Biochemist: The target is a DUF892 family protein from an unclassified Azospirillum, possibly one domain of it.

Target sequence: MTELEYLNRHHEVTETYIGLARLRLQEGLPGEAGRLLDHCCQKLNELREERMGPELTAKAKAAGLIA

Starting antibody Fv, numbered sequentially along each chain: VH: EVQLVESGGGLVQPGGSLRLSCAASGYISEYNIDHWVRQAPGKGLEWIGGIFLFLGVTIFSPKFKGRFTISADTSKNTAYLQMNSLRAEDTAVYYCARTVVFRPLDYWGQGTLVTVSS VL: DIQMTQSPSSLSASVGDRVTITCRASSSVNDRYIHWYQQKPGKAPKLLIYSASSLSSGVPSRFSGSRSGTDFTLTISSLQPEDFATYYCQQSSSYSFLTTFGQGTKVEIK

A model of the two together, with the target as the first chain:
Amino acid sequence: MTELEYLNRHHEVTETYIGLARLRLQEGLPGEAGRLLDHCCQKLNELREERMGPELTAKAKAAGLIA
Amino acid sequence: EVQLVESGGGLVQPGGSLRLSCAASGYISEYNIDHWVRQAPGKGLEWIGGIFLFLGVTIFSPKFKGRFTISADTSKNTAYLQMNSLRAEDTAVYYCARTVVFRPLDYWGQGTLVTVSS
Amino acid sequence: DIQMTQSPSSLSASVGDRVTITCRASSSVNDRYIHWYQQKPGKAPKLLIYSASSLSSGVPSRFSGSRSGTDFTLTISSLQPEDFATYYCQQSSSYSFLTTFGQGTKVEIK
């Protein structure tokens, strides 16, 4: 995955889930907003792992830099 | 490449209901937003709302919230616009368009005409 | 909500003319979310310019977009016969997902 591809996909994830969570807060649905933010974090973690690969991801987890 | 085809337009009496379909071929991402945009004869473009097709979340212009609903059938790659309590001013060509949240509307259908006549 | 006020509503021009169409945003908008469309009678709109100044694929270089403050401008440097159409600006979703179009500018043959 190129840097430009990673940044574009990262932006797509954040714009989607952060925007949806804000919409749910405006609608008085904070529980749904929280779940959407959890999904955002999950998708960003998956994207990071795809970018870094399994070996580098394992090293970063062992060092406590990521969950 | 994405292609969109609207259907379900036609002649309807005031107070009636109509469901439009936007059948898509192709795919951008799991974050596809299918939009509905209408254009009354001789008038400009008016955004109605949209749906994150695969997430199932709808977004509406405040003008249309309540009378219109948007839904999807993900197994058919299809979005729907349900229009209720139709009025003469709802006469328009209805377009669907597909994008993702920060991108312009790249993919448009050909439009379907809805005529509401007394 | 950001309102997009487009001007003029119509104009008459000759082939070869320089044409300028302006969209004013009611408040500050990032260039990224401003787009321009061309629509010919009986056809769906077609993307011309995205993110204020970037040409869509296959769009001739006589089309350009620019910004000054809250004013966004579409320019056709030398009008061609196929450019007689209606042009729309659009503010796409930022973080509210609300989308608005300008009122449109009809470019007619003089």
């Amino acid at each position: 995955m190129t840097e430009l591809e990673y940044l574009n996909r990262h932006h797509e994830v954040t714009e989607t889930y952060i925007g949806l969570a804000r919409l749910r807060l405006q609608e008085g649905l904070p529980g749904e907003a929280g779940r959407l933010l959890d999904h955002c974090c999950q998708k960003l973690n998956e994207l990071r792992e795809e970018r870094m690969g399994p070996e580098l991801t394992a090293k970063a987890k062992a060092a406590g830099l990521i969950a | 490449e994405v292609q969109l085809v609207e259907s379900g337009g036609g002649l309807v009496q005031p107070g009636g209901s109509l469901r439009l379909s936007c059948a898509a071929s192709g795919y951008i991402s799991e974050y596809n937003i299918d939009h509905w945009v209408r254009q009354a004869p001789g008038k400009g473009l008016e955004w109605i709302g949209g749906i994150f097709l695969f997430l199932g979340v709808t977004i509406f212009s405040p003008k249309f919230k309540g009378r219109f609903t948007i839904s999807a059938d993900t197994s058919k790659n299809t979005a729907y616009l349900q229009m209720n309590s139709l009025r003469a001013e709802d006469t328009a060509v209805y377009y669907c368009a597909r994008t993702v949240v920060f991108r312009p509307l790249d993919y448009w259908g050909q439009g379907t005409l809805v005529t509401v006549s007394s | 909500d950001i309102q997009m006020t487009q001007s003029p509503s119509s104009l008459s021009a000759s082939v070869g003319d320089r044409v300028t169409i302006t969209c004013r945003a009611s408040s500050s908008v990032n260039d990224r979310y401003i787009h321009w469309y061309q629509q010919k009678p009986g056809k769906a709109p077609k993307l011309l310019i995205y993110s204020a100044s970037s040409l869509s694929s296959g769009v001739p270089s006589r089309f350009s977009g620019s910004r000054s403050g809250t004013d966004f401008t579409l320019t056709i440097s030398s009008l061609q016969p196929e450019d007689f159409a209606t042009y729309y600006c659009q503010q796409s979703s930022s973080y509210s997902f609300l989308t608005t179009f300008g009122q449109g500018t009809k470019v007619e043959i003089k």

Structural biologist: All structures and binding effects here are computed predictions, with no experimental measurements behind them.

Biochemist: What happens with heavy-chain L55V? Leu55, in CDR-H2, only grazes target Thr16, Tyr17 and Leu20.

Structural biologist: The swap is predicted to weaken binding, so the starting design remains the baseline. No reliable pose emerges. The shorter valine may fall short of that surface in this arrangement, though such light contacts explain little.

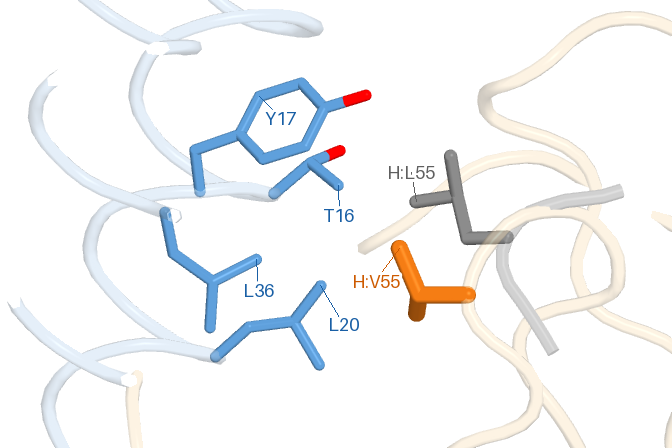
Heavy-chain L55V near target Thr16, Tyr17, Leu20 and Leu36, with the old side chain gray, the new one orange and target residues blue. Each close-up shows one of several predicted models, with close polar atoms joined by dashes; only those that persist from model to model count as bonds in the text.

Biochemist: In CDR-L1, light-chain Tyr33 hydrogen-bonds to target Glu15. What about Y33R?

Structural biologist: It is expected to enhance affinity and becomes the baseline. Arg33 forms a salt bridge with Glu15, and a positive charge probably suits that carboxylate better than a neutral hydroxyl does.

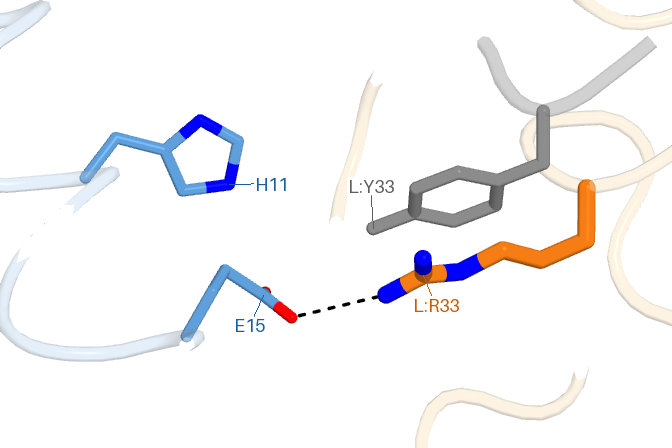
Light-chain Y33R with target His11 and Glu15.

Biochemist: Suppose heavy-chain L55V comes with heavy-chain V101K and light-chain I34L. Leu55 brushes the target, Val101 in CDR-H3 rests against target Glu15, and Ile34 has no stable contact.

Structural biologist: Predicted binding is about unchanged, and the baseline stays. The pose shifts, bringing Val55 against target Leu36, while Lys101 and Leu34 hold no contact. Light-chain Arg32 gains a salt bridge to target Glu12, but heavy-chain Glu30 loses its own to target Lys43. Gains and losses may cancel.

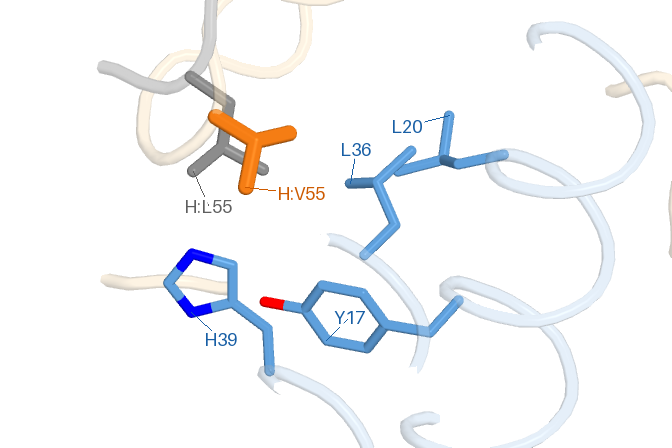
Heavy-chain L55V with target Tyr17, Leu20, Leu36 and His39, the old binder laid onto the new pose.

Biochemist: Heavy-chain Phe52, in CDR-H2, lies against target Thr16 and Leu20. How does F52Y fare?

Structural biologist: It comes out behind in the prediction. Tyr52 touches the same residues, so the contacts don't explain it. Perhaps the added hydroxyl finds no partner in this pose.

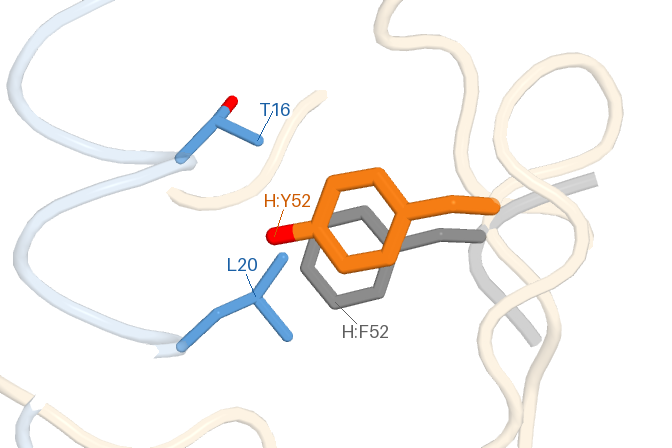
Heavy-chain F52Y with target Thr16 and Leu20.

Biochemist: And heavy-chain F54E, in the same loop? Phe54 has no lasting hold on the target.

Structural biologist: That mutant is a poorer predicted binder. Glu54 only skims target Tyr17 and Lys43. Heavy-chain Ile59 gains packing on target Leu23, while heavy-chain Val101 leaves target Glu15. The new charge may be too loosely paired here to repay any shedding of water.

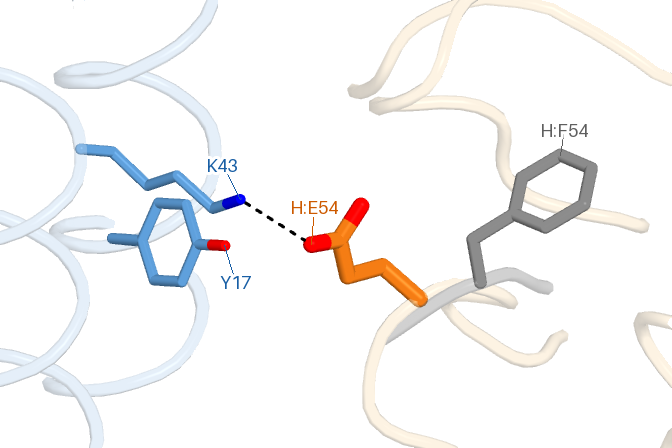
Heavy-chain F54E with target Tyr17 and Lys43, the old binder laid onto the new pose.

Biochemist: Take heavy-chain F102L with light-chain Y95S and F97Q. Phe102 covers target His11, Glu12 and Glu15. In CDR-L3, Tyr95 meets target Arg22 and Gln26, and Phe97 meets target Gly19, Leu20 and Leu23.

Structural biologist: Together they are expected to reduce affinity. Leu102 loses Glu12, Ser95 hardly reaches the target, and Gln97 gives up Leu23 while hydrogen-bonding to the Glu15 backbone. Heavy-chain Arg103 also loses its salt bridge to Glu12. Reduced aromatic packing is a plausible cause, but no single swap can be blamed.

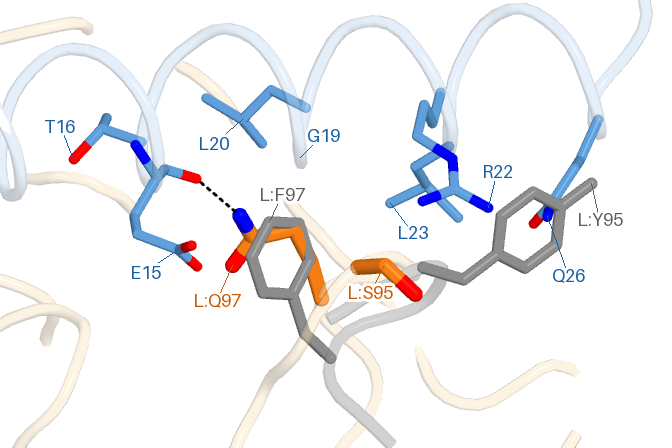
Light-chain F97Q and Y95S with target Glu15, Thr16, Gly19, Leu20, Arg22, Leu23 and Gln26.

Biochemist: What of heavy-chain I28F and Y31F with light-chain R33G? In CDR-H1, Ile28 grazes target Glu12, and Tyr31 lies across target Glu12, Val13, Thr16 and Tyr17. Arg33 pairs with target Glu15.

Structural biologist: This mutant is far less likely to bind, by the model, and has no dependable pose. Glycine cannot supply the salt bridge and may loosen its loop, though the heavy-chain swaps could contribute too.

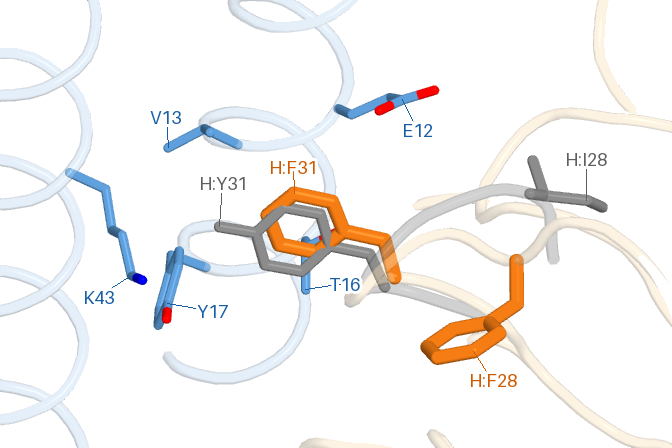
Heavy-chain Y31F and I28F with target Glu12, Val13, Thr16, Tyr17 and Lys43.

Biochemist: How about heavy-chain Y31V alone, replacing the ring that spans target Glu12, Val13, Thr16 and Tyr17?

Structural biologist: The prediction puts it behind the baseline, with no convincing placement on the target. With the surrounding loops as they are, valine may be too small to stand in for the ring.

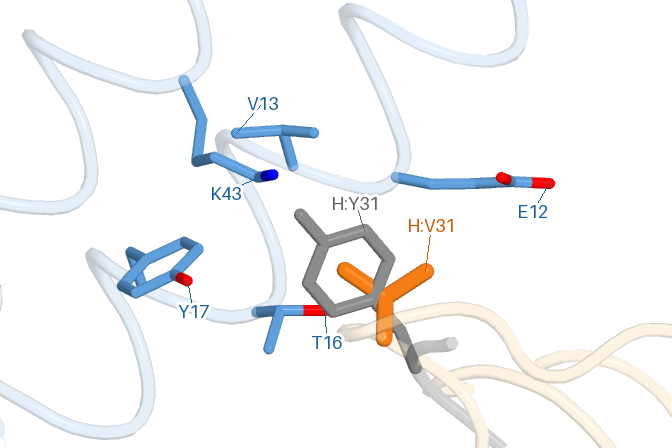
Heavy-chain Y31V with target Glu12, Val13, Thr16, Tyr17 and Lys43.

Biochemist: Consider heavy-chain E30W and F102K with light-chain R33M. Glu30 pairs with target Lys43, Phe102 sits on target His11, Glu12 and Glu15, and Arg33 pairs with Glu15.

Structural biologist: The combination is predicted to weaken binding. Lys102 hydrogen-bonds to His11 and forms a salt bridge with Glu15, but Trp30 and Met33 make no lasting contact, and heavy-chain Arg103 loses Glu12. The lost charge pairs probably outweigh the new ones, which include heavy-chain Lys65 with target Glu27.

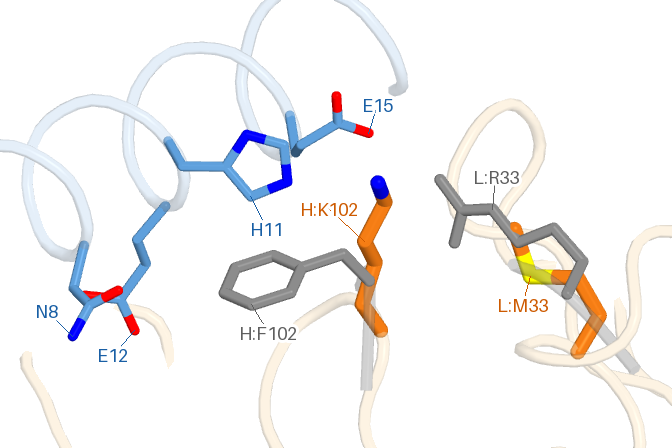
Heavy-chain F102K and light-chain R33M with target Asn8, His11, Glu12 and Glu15.

Biochemist: What does heavy-chain L55V do alone now that light-chain Arg33 is present? Leu55 still just brushes target Thr16, Tyr17 and Leu20.

Structural biologist: It is again a poorer predicted binder, without a trustworthy pose. The added salt bridge apparently isn't enough to accommodate valine there.

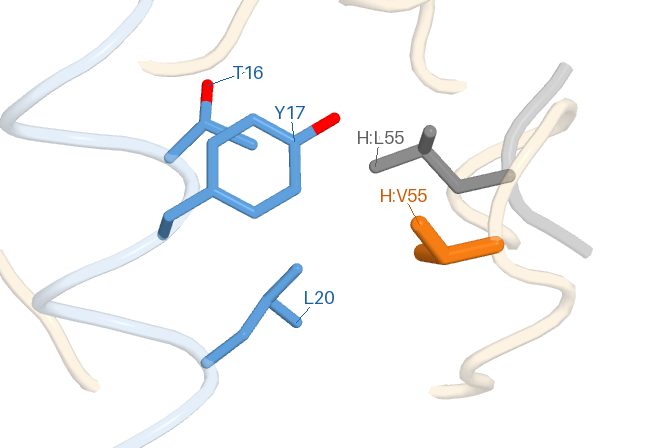
Heavy-chain L55V with target Thr16, Tyr17 and Leu20.

Biochemist: And heavy-chain N32T, L55V and V101K together? Asn32 has no stable contact, Leu55 has those same light touches, and Val101 leans on target Glu15.

Structural biologist: This mutant comes out ahead in the prediction, and all three swaps enter the baseline. The pose shifts. Val55 packs against target Leu20 and makes a backbone hydrogen bond to target Arg24, while heavy-chain Val57 gains target Leu23. Thr32 and Lys101 have no steady partner, so they may act by reshaping the loops. The earlier, neutral combination had light-chain I34L instead of N32T, which suggests that residues without contacts matter.

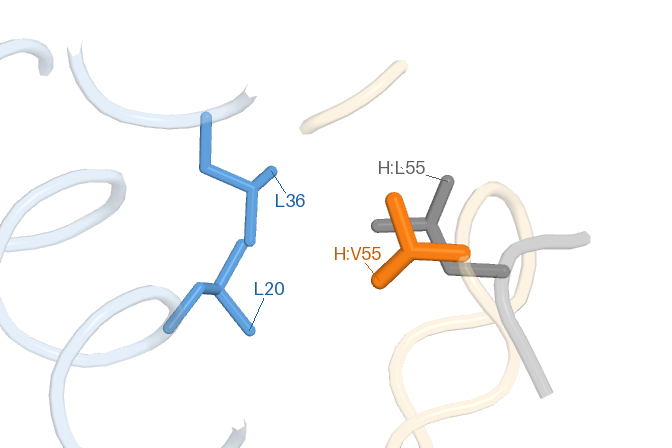
Heavy-chain L55V with target Leu20 and Leu36, the old binder laid onto the new pose.

Biochemist: From there, what about heavy-chain Y31V, F52Y and F54E? Tyr31 now touches target Glu12, Val13 and Thr16, Phe52 touches target Leu20, and Phe54 has no firm contact.

Structural biologist: The set is predicted to strengthen binding and is carried forward. The pose moves again. Val31 keeps those contacts, Tyr52 adds Thr16, and Glu54 hydrogen-bonds to target His39 and forms a salt bridge with target Lys43. Heavy-chain Glu30 trades its Lys43 salt bridge for one with target Arg9. Each swap fell behind alone on the earlier baseline, so the gain probably depends on their combination, the changed background or both.

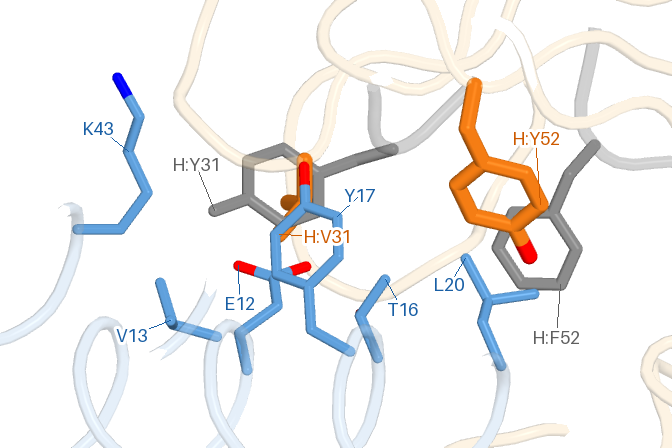
Heavy-chain Y31V and F52Y with target Glu12, Val13, Thr16, Tyr17, Leu20 and Lys43.

Biochemist: Light-chain Ser94 makes a backbone hydrogen bond to target Arg22. What does S94G do?

Structural biologist: It is expected to reduce affinity. That bond disappears, along with light-chain Tyr95's backbone bond to Arg22 and heavy-chain Arg103's hydrogen bond to target Thr16. Glycine's flexibility may keep CDR-L3 from holding its backbone in position.

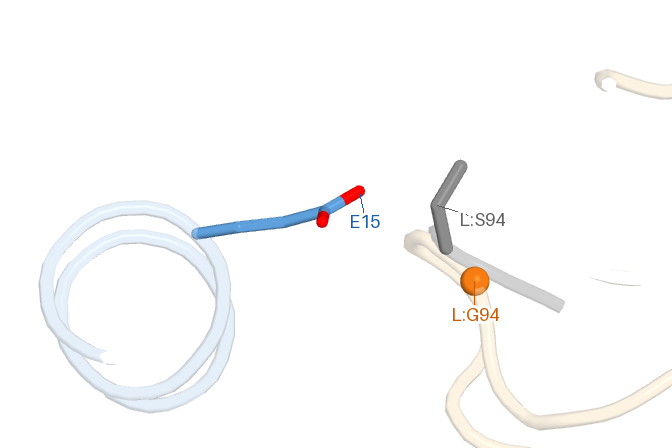
Light-chain S94G with target Glu15.

Biochemist: Heavy-chain Val55 now nestles against target Tyr17, Leu36 and His39, with a backbone hydrogen bond to target Arg35. What about V55T?

Structural biologist: The model makes it much less likely to bind, and no credible pose is found. Threonine has nearly valine's shape but replaces a methyl with a hydroxyl, which this largely nonpolar site probably tolerates poorly.

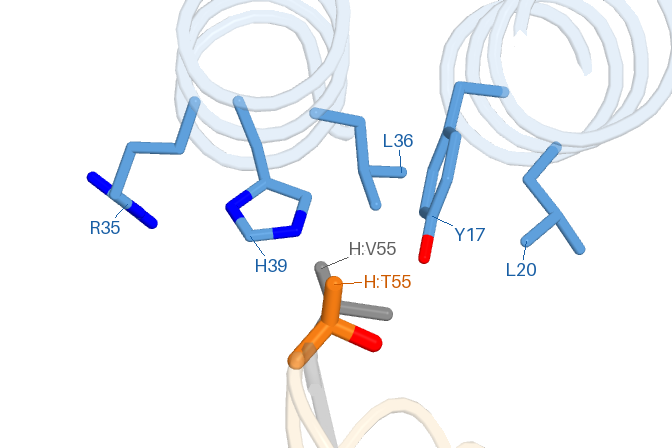
Heavy-chain V55T with target Tyr17, Leu20, Arg35, Leu36 and His39.

Biochemist: And heavy-chain Y52N, where the ring lies on target Thr16 and Leu20?

Structural biologist: It falls far behind in the prediction. Asn52 hydrogen-bonds to target Tyr17 but loses that packing, and heavy-chain Val31 comes away from target Glu12 and Val13. A small polar group seemingly cannot replace a broad aromatic face.

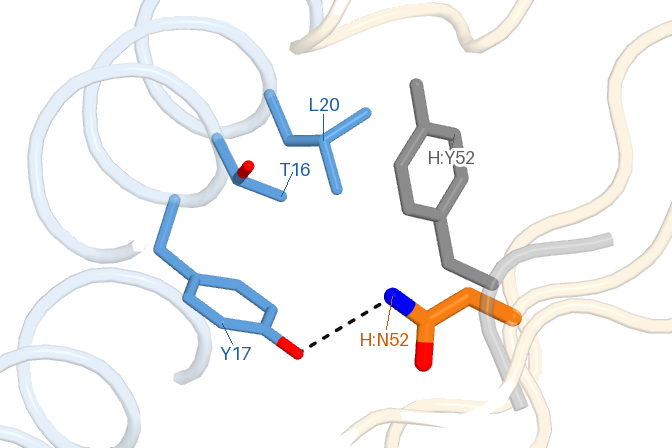
Heavy-chain Y52N with target Thr16, Tyr17 and Leu20.

Biochemist: How does heavy-chain V55F fare at the site formed by target Tyr17, Leu36 and His39?

Structural biologist: It is a much poorer predicted binder. Phe55 reaches target Tyr17, Leu20 and Leu36, but the pose shifts, His39 drops out, and heavy-chain Glu30 loses its salt bridge to target Arg9. The ring is probably too bulky for the arrangement valine allows.

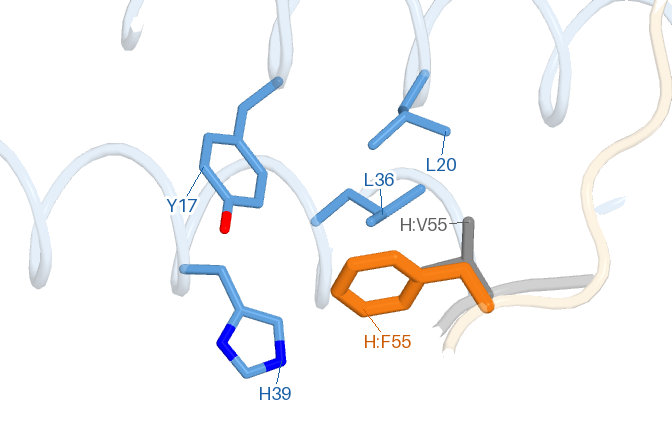
Heavy-chain V55F with target Tyr17, Leu20, Leu36 and His39, the old binder laid onto the new pose.

Biochemist: Take heavy-chain I28E with light-chain I34L and S94G. Neither isoleucine has a steady contact, and Ser94 has its backbone bond to target Arg22.

Structural biologist: These are expected to reduce affinity sharply. None of the new residues holds the target, heavy-chain Arg103 loses its hydrogen bond to target Thr16, and heavy-chain Glu30 ends up near target Glu50, where the like charges may repel. S94G alone costs less, so the other swaps probably add to the loss.

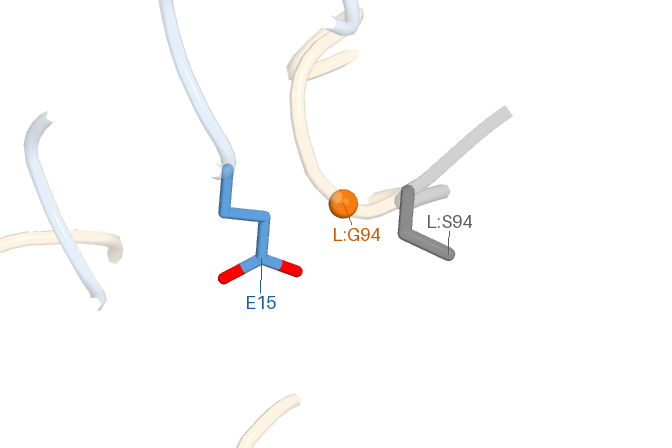
Light-chain S94G, from the combined mutant, with target Glu15.

Biochemist: What about heavy-chain E54K? Glu54 engages target His39 and pairs with target Lys43.

Structural biologist: It is predicted to weaken binding greatly, leaving no reliable pose. Reversing the charge likely turns attraction to Lys43 into repulsion.

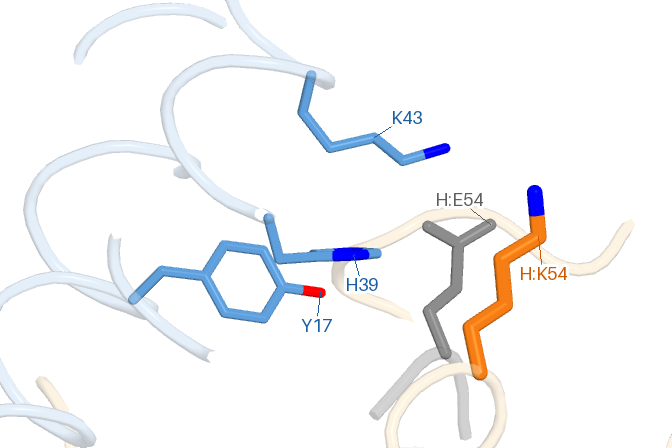
Heavy-chain E54K with target Tyr17, His39 and Lys43, the mutant laid onto the earlier design's pose.

Biochemist: Which design is best overall?

Structural biologist: The one carrying light-chain Y33R and heavy-chain Y31V, N32T, F52Y, F54E, L55V and V101K. It is a far better predicted binder than the start, with moderate confidence in its interface.

Its sequence is: VH: EVQLVESGGGLVQPGGSLRLSCAASGYISEVTIDHWVRQAPGKGLEWIGGIYLEVGVTIFSPKFKGRFTISADTSKNTAYLQMNSLRAEDTAVYYCARTVKFRPLDYWGQGTLVTVSS VL: DIQMTQSPSSLSASVGDRVTITCRASSSVNDRRIHWYQQKPGKAPKLLIYSASSLSSGVPSRFSGSRSGTDFTLTISSLQPEDFATYYCQQSSSYSFLTTFGQGTKVEIK

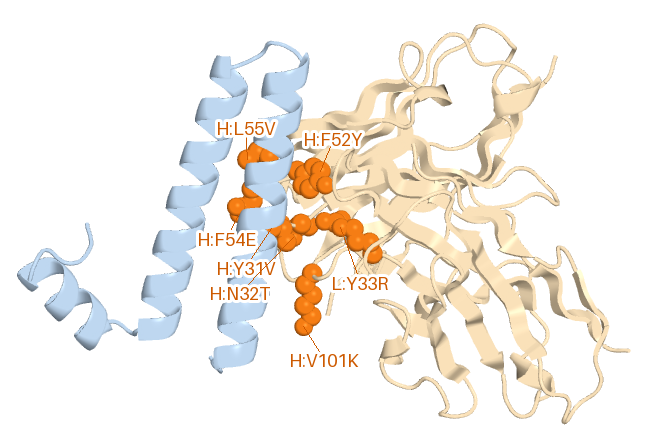
The whole final complex, with the target pale blue, the binder pale orange and side chains that differ from the start as orange spheres.

Biochemist: So what does this target want from a binder?

Structural biologist: The predictions favor nonpolar packing flanked by matched charges. In the heavy chain, that means an aromatic ring at 52 over target Thr16 and Leu20, and a compact hydrophobic residue at 55 against target Tyr17, Leu36 and His39. Heavy-chain Val31 and Val57 and light-chain Phe97 extend the packing.

Target Glu15 is best met by positive side chains, here light-chain Arg32 and Arg33 and heavy-chain Arg103. Target Arg9 and Lys43 are matched by glutamates at heavy-chain 30 and 54. Light-chain Ser94 and Tyr95 hold target Arg22 through backbone hydrogen bonds.

In this pose, the predictions disfavor a polar or bulky residue at heavy-chain 55, a small polar one at 52, a positive charge at 54 and glycine at light-chain 94. They also favor judging swaps in context, since all the retained ones at heavy-chain 31, 52, 54 and 55 fall behind when made alone on earlier baselines.